Client: The target is a GOLD domain-containing protein from Araneus ventricosus: MTNERKQLGADFEKLTIPPLCKKEISFEVKEANSNLEWEYDIKSKDIDFSLLFKGETLEPVELIPKQRTDTCYETEKGLFKCEKIGTYTMVLDNSYSWIYPKEVYIRAAINPPKHDNSEK
The starting design is an 81-residue minibinder: QARLSPATRRKLRERAEELLDLAAYVRERYGSDITIEIRLRPYYPSGRRRGRRYYFEFTVRDADGDILISLTDTVEVDDDQ

In silico complex, binder last:
Amino acid sequence: MTNERKQLGADFEKLTIPPLCKKEISFEVKEANSNLEWEYDIKSKDIDFSLLFKGETLEPVELIPKQRTDTCYETEKGLFKCEKIGTYTMVLDNSYSWIYPKEVYIRAAINPPKHDNSEK
Amino acid sequence: QARLSPATRRKLRERAEELLDLAAYVRERYGSDITIEIRLRPYYPSGRRRGRRYYFEFTVRDADGDILISLTDTVEVDDDQ
């Protein structure tokens, strides 16, 4: 009963992203070198994914520029090592779609650094 | 591969080119002390060897081998039958 694309764990959250819209999910990283990990499934077609960072500067930085992704046979999985403290924002962008909403099941979390078990 | 349609080959090439652009972007931000790997992998639906699909794995590691960035990128094949 494993490996089915639609067999998602209970910790997945459903997001509906209307045509011409986007959804942002932000995480505050308070320990350097934490890992941001995600997995998502798109019920239809594809979506643009990007990752932004805002630290002490006023301008956000594109850590991962827009990537058009789909999940027709396997979920999209990702990991990003958050070397700097600050706000990391996942962007699920459906603005290119004039008609079709996107239904996304996603889970994401910040996991503490593995090296040193550093305490500050 | 000879069994892939021209449309599928074009989709795979376009995705690979996009990932190469991403690799250049990442290299500019992280410098030369990282490794970047792009792999094209087949995906096999449960219980079958036919109906093969494809996805890319994009992996960036630091000098110690720890992952800095890991992404998958699945390529949709139009007529899978």
Where do they meet?

Consultant: The binder's third strand pairs with the target strand carrying Lys77, Leu79 and Lys81. Its first helix lies over target Glu62 and Pro65, and a loop reaches target Tyr73. These structures are predicted, and every binding verdict is computed from them, not measured. Each round mutates the parent, the best design so far.

Client: Binder Arg29 grazes target Val61 and Glu62, while Ile67 grazes target Leu79 and Lys81. Is R29Y+I67L an upgrade or a downgrade?

Consultant: A predicted downgrade, so the parent stays. Tyr29 rests against target Leu63 and Leu67 against target Leu79, but binder Tyr43 loses its hydrogen bond to the target's Tyr73 backbone. Neither mutation can be blamed alone.

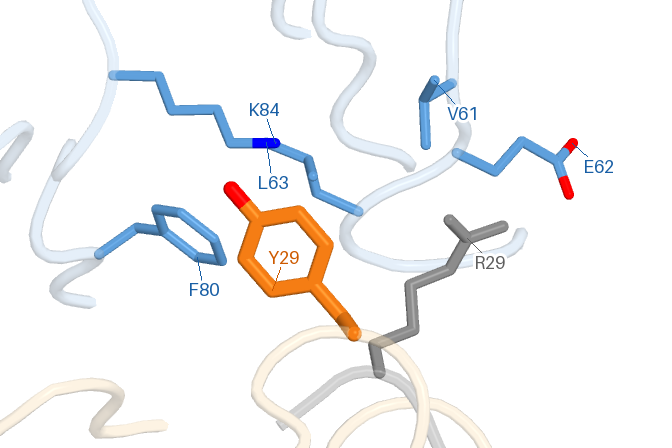
R29Y, with the old side chain gray, the new one orange, and target residues including Val61, Glu62 and Leu63 blue. Here and below, any dashes link polar atoms that lie close in one sampled model; only those that persist from model to model count as bonds in the text.

Client: Binder Leu68 pairs with target Lys81, Leu71 contacts target Trp38 and Ile64, and Glu76 touches target Cys72 near Asp70. What's the outcome of L68F+L71I+E76D?

Consultant: A large predicted reduction, so it is dropped. The binder cannot be placed reliably, leaving no contacts to interpret. Reshaping two leucines on the pairing strand may spoil its fit.

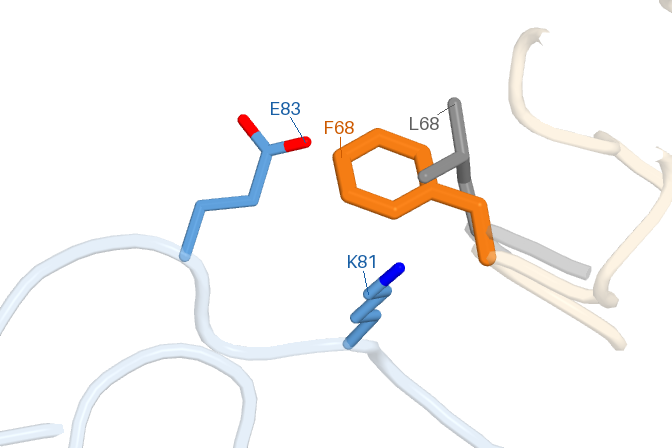
L68F beside target Lys81 and Glu83.

Client: Binder Asp73 sits near target Glu76, also negative. How does D73H alter the interaction?

Consultant: It is greatly enhanced in the prediction, and this becomes the parent. His73 hydrogen-bonds to target Gln67 and Glu76 and leans on Gln67. Replacing repulsion with hydrogen bonds probably explains the gain, although binder Tyr43 again loses its bond.

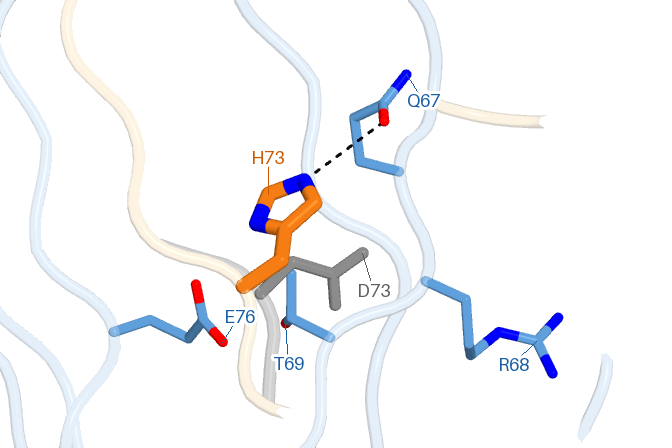
D73H among target Gln67, Arg68, Thr69 and Glu76.

Client: Binder Asp66, in a loop, brushes target Lys81. D66A: keep or toss?

Consultant: Toss; predicted binding worsens. Ala66 has no lasting target contact, and an attraction to the positive lysine may be lost.

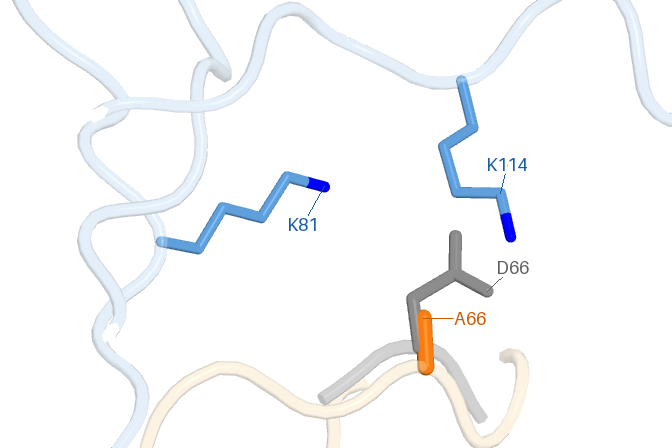
D66A with target Lys81 and Lys114.

Client: Ala16, in the binder's first helix, has no regular target contact. Is A16G an upgrade or a downgrade?

Consultant: Neither; a predicted sideways move, and the parent stays. Glycine doesn't engage the target either.

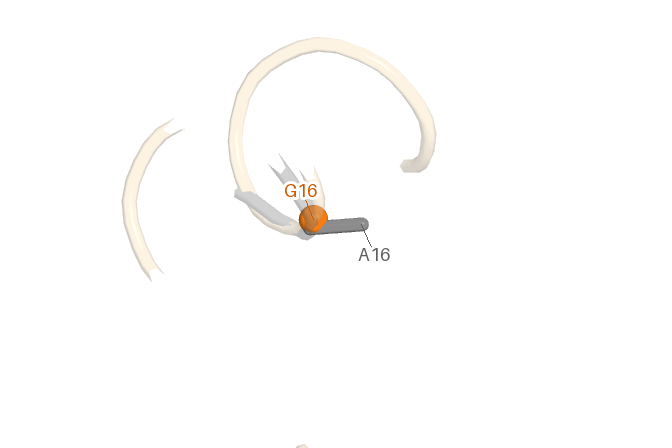
A16G, with no target residue close enough to draw.

Client: Binder loop residue Tyr44 lacks a steady partner, and strand residue Thr74 skims target Asp70, Glu74 and Glu76. What comes of Y44P+T74N?

Consultant: A predicted improvement, and both carry forward. Asn74 hydrogen-bonds to the backbone of target Asp70 and Glu74, while Pro44 stays unengaged. The amide plausibly reaches backbone groups that threonine cannot, though its effect isn't isolated.

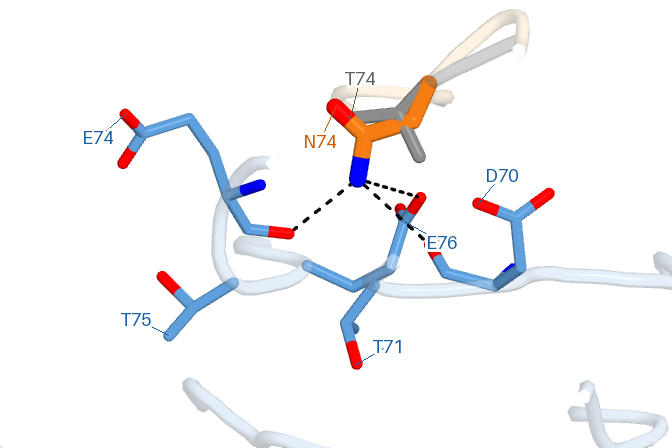
T74N near target Asp70, Glu74 and Glu76.

Client: Binder Leu20, on the helix, holds no target contact. How does L20R affect the interaction?

Consultant: It is predicted to stay about the same, so Leu20 remains. Arginine finds no partner there.

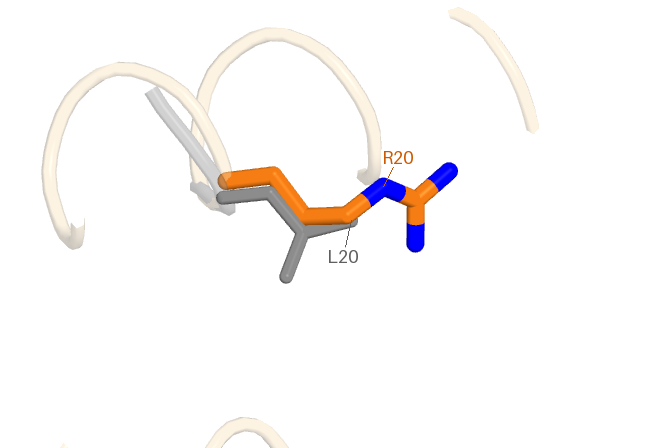
L20R, with no target residue within drawing range.

Client: Binder Tyr30, also helical, lightly touches target Phe80 and Glu83. Y30L: keep or toss?

Consultant: Either; modelled binding hardly moves, and the parent stands. Leucine gives up those touches, suggesting they matter little, while binder Arg29 settles against target Leu63.

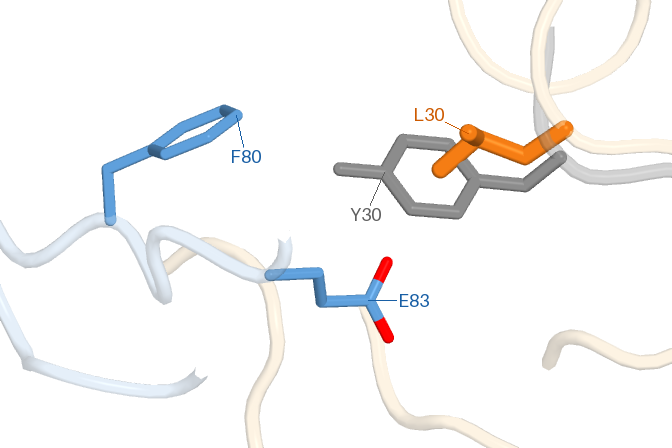
Y30L with target Phe80 and Glu83.

Client: Binder Tyr25 hydrogen-bonds to the target's Glu62 backbone and lies against Glu62 and Pro65. Is Y25H a step up or down?

Consultant: Sideways, by prediction, so Tyr25 stays. Histidine retains the hydrogen bond and the Pro65 contact, so a smaller polar ring seems sufficient.

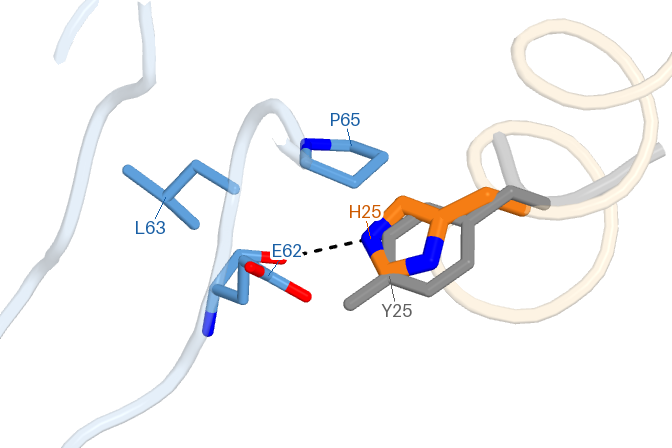
Y25H beside target Glu62, Leu63 and Pro65.

Client: Binder Arg49, in a loop, and Phe56, in the second strand, lack steady target contacts. Binder Glu76 touches target Cys72 and Tyr73, close to negative Asp70. What's the outcome of R49Y+F56Y+E76P?

Consultant: A computed improvement, making a new parent. Tyr49 hydrogen-bonds to the target's Cys72 backbone and rests on Tyr73, Pro76 nestles against target Asp70 and Cys72, and Tyr56 remains unengaged. Target Tyr73 also gains contact with binder Asn74 and a backbone hydrogen bond from binder Val75. Less repulsion, a stiffer loop and the added ring could all contribute.

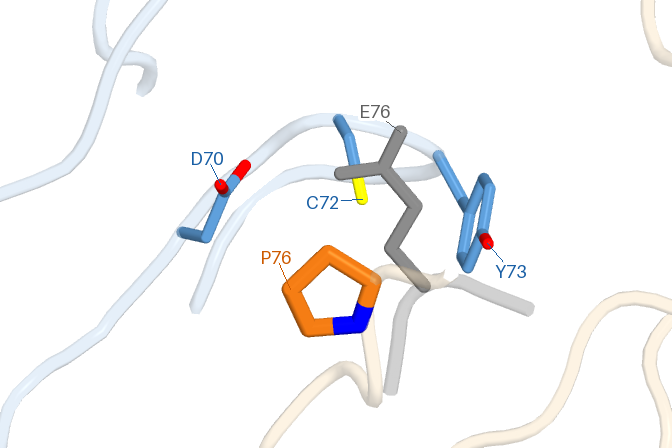
E76P beside target Asp70, Cys72 and Tyr73.

Client: On the binder's helix, Glu18 has no stable target contact, and Arg29 grazes target Val61 and Leu63. How does E18S+R29L alter the interaction?

Consultant: It leaves the predicted interaction essentially unaltered and isn't adopted. Ser18 brushes target Gln67, Leu29 meets target Leu63, and binder Leu68 reaches target Glu83, apparently to little net effect.

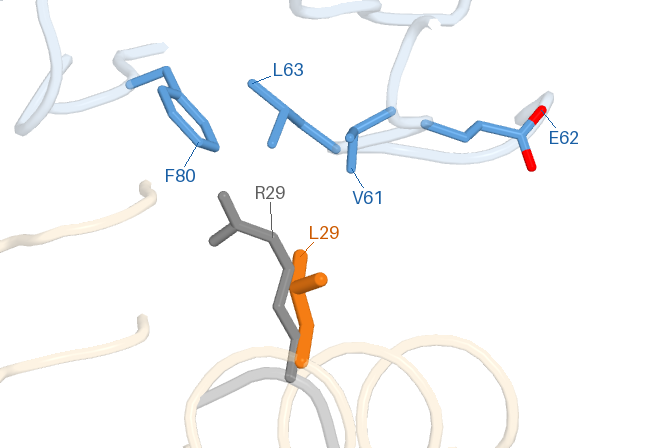
R29L with target Val61, Glu62, Leu63 and Phe80.

Client: Binder Leu12, on the helix, doesn't engage the target. Keep or toss L12I?

Consultant: Either; expected binding is similar, so the parent holds. Ile12 is equally uninvolved, and binder Pro76 loses its contact with target Asp70 at no evident cost.

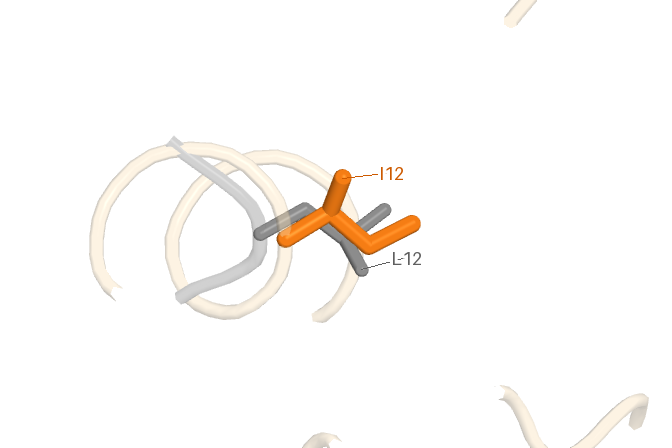
L12I, with no target residue near enough to show.

Client: Binder Tyr25 contacts target Glu62 and Pro65, Ile67 skims target Leu79 and Lys81, and Ser70 pairs with target Leu79. Is Y25H+I67V+S70E an upgrade or a downgrade?

Consultant: Neither, as modelled, and none carries forward. Those contacts persist; binder Arg29 gains target Leu63, while binder Val75 loses its bond to target Tyr73. Position 70 pairs through its backbone, which may explain its tolerance.

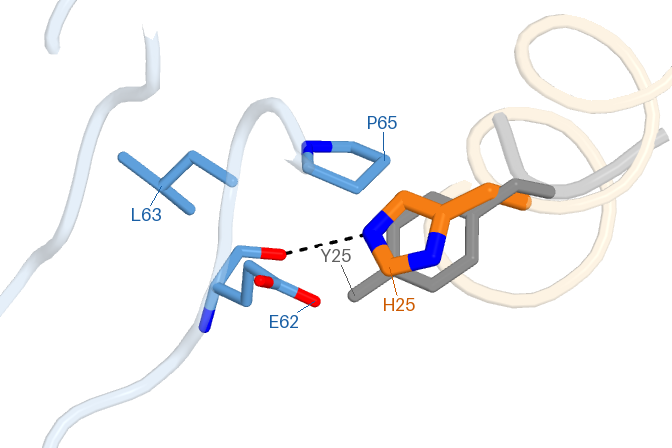
Y25H with target Glu62, Leu63 and Pro65.

Client: Binder Leu22 rests on target Pro65 and Gln67, loop residue Gly47 has no steady partner, and Pro76 meets target Asp70 and Cys72. What results from L22F+G47E+P76G?

Consultant: A reduction in predicted binding, so the parent stays. Phe22 lies against target Ile64 and Pro65, Glu47 is unengaged, and Gly76 only grazes target Cys72 and Tyr73. Binder Asn74, Val75 and Val77 all lose contacts with target Tyr73. Glycine may loosen that stretch, though the other mutations could share the blame.

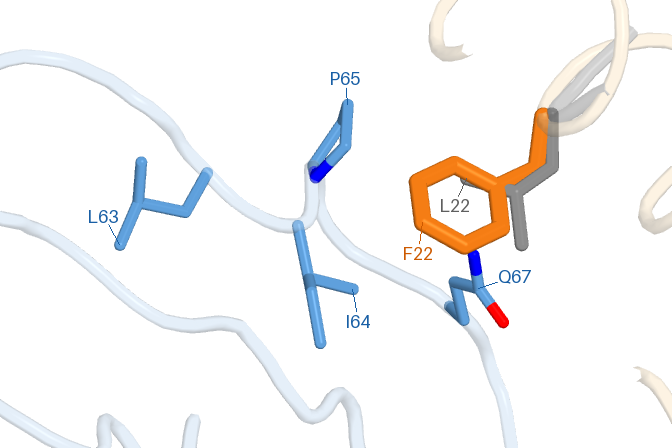
L22F among target Leu63, Ile64, Pro65 and Gln67.

Client: Binder Arg29 still just brushes target Val61 and Leu63. How does R29L alone change the interaction?

Consultant: It is predicted to be practically unaltered, so Arg29 remains. Leucine sits against target Leu63, a nonpolar contact that seems to add little.

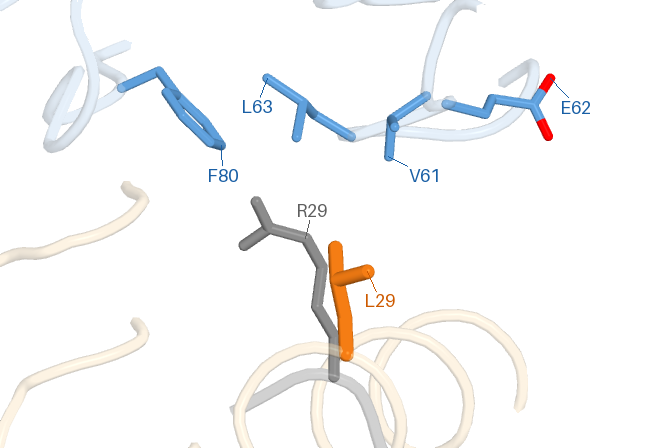
R29L near target Val61, Glu62, Leu63 and Phe80.

Client: Binder Tyr54, on the second strand, faintly touches target Tyr73. Y54F: keep or toss?

Consultant: Either; computed binding is much the same, and the parent stands. Phe54 keeps that touch, suggesting the hydroxyl is dispensable, although binder Val75 loses its bond to target Tyr73.

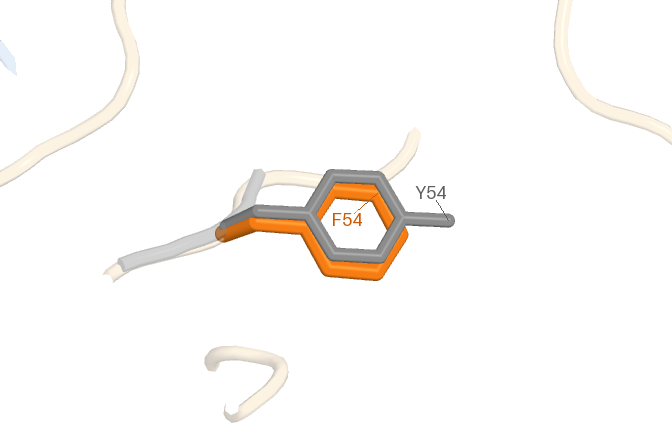
Y54F, with no target residue close enough to draw.

Client: Binder Tyr30 skims target Phe80 and Glu83. Is Y30F an upgrade or a downgrade?

Consultant: Neither; a predicted sideways move, not adopted. Phe30 presses against target Phe80, and binder Asp62 and Asp66 gain salt bridges to target Lys81. The contacts don't explain why no benefit follows.

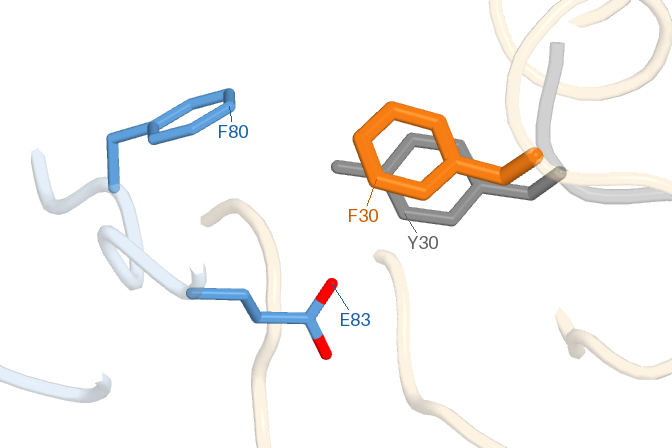
Y30F beside target Phe80 and Glu83.

Client: Which design comes out best overall?

Consultant: The one carrying Y44P+R49Y+F56Y+D73H+T74N+E76P, with a confidently modelled interface and far better predicted binding than the start: QARLSPATRRKLRERAEELLDLAAYVRERYGSDITIEIRLRPYPPSGRYRGRRYYYEFTVRDADGDILISLTHNVPVDDDQ

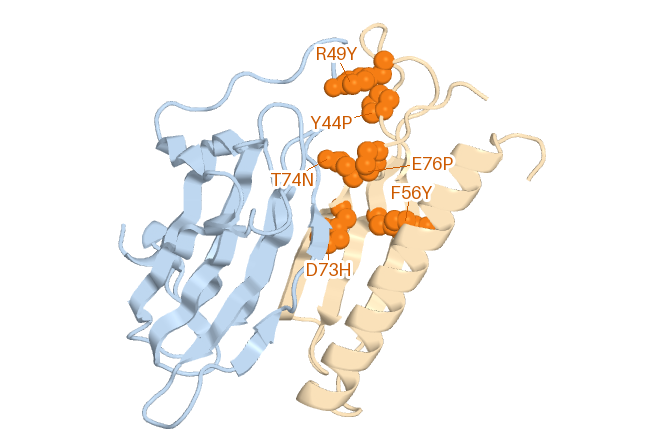
The final complex, with the target pale blue, the binder pale orange, and side chains that differ from the start as orange spheres.

Client: What does this target want from a binder?

Consultant: The predictions favor a strand whose backbone pairs through binder positions 68, 70 and 72, with nonpolar Ile69 and Leu71 covering target Phe80 and Trp38. On the helix, the best design keeps Arg15 bonded to the target's Arg68 backbone, Leu22 against target Pro65, and a hydrogen-bonding ring at 25.

The clearest preference is for histidine over aspartate at binder position 73, facing target Gln67 and Glu76. Combined mutations also support an amide at 74, proline at 76 and tyrosine at 49, all gathered around the target loop from Asp70 to Glu74.

The predictions argue against placing acids beside target Asp70 and Glu76, or removing binder Asp66 near target Lys81. Less certainly, they discourage glycine at binder position 76 and reshaping binder Leu22, Leu68 or Leu71. Extra nonpolar contact from binder positions 29 and 30 brings no predicted gain.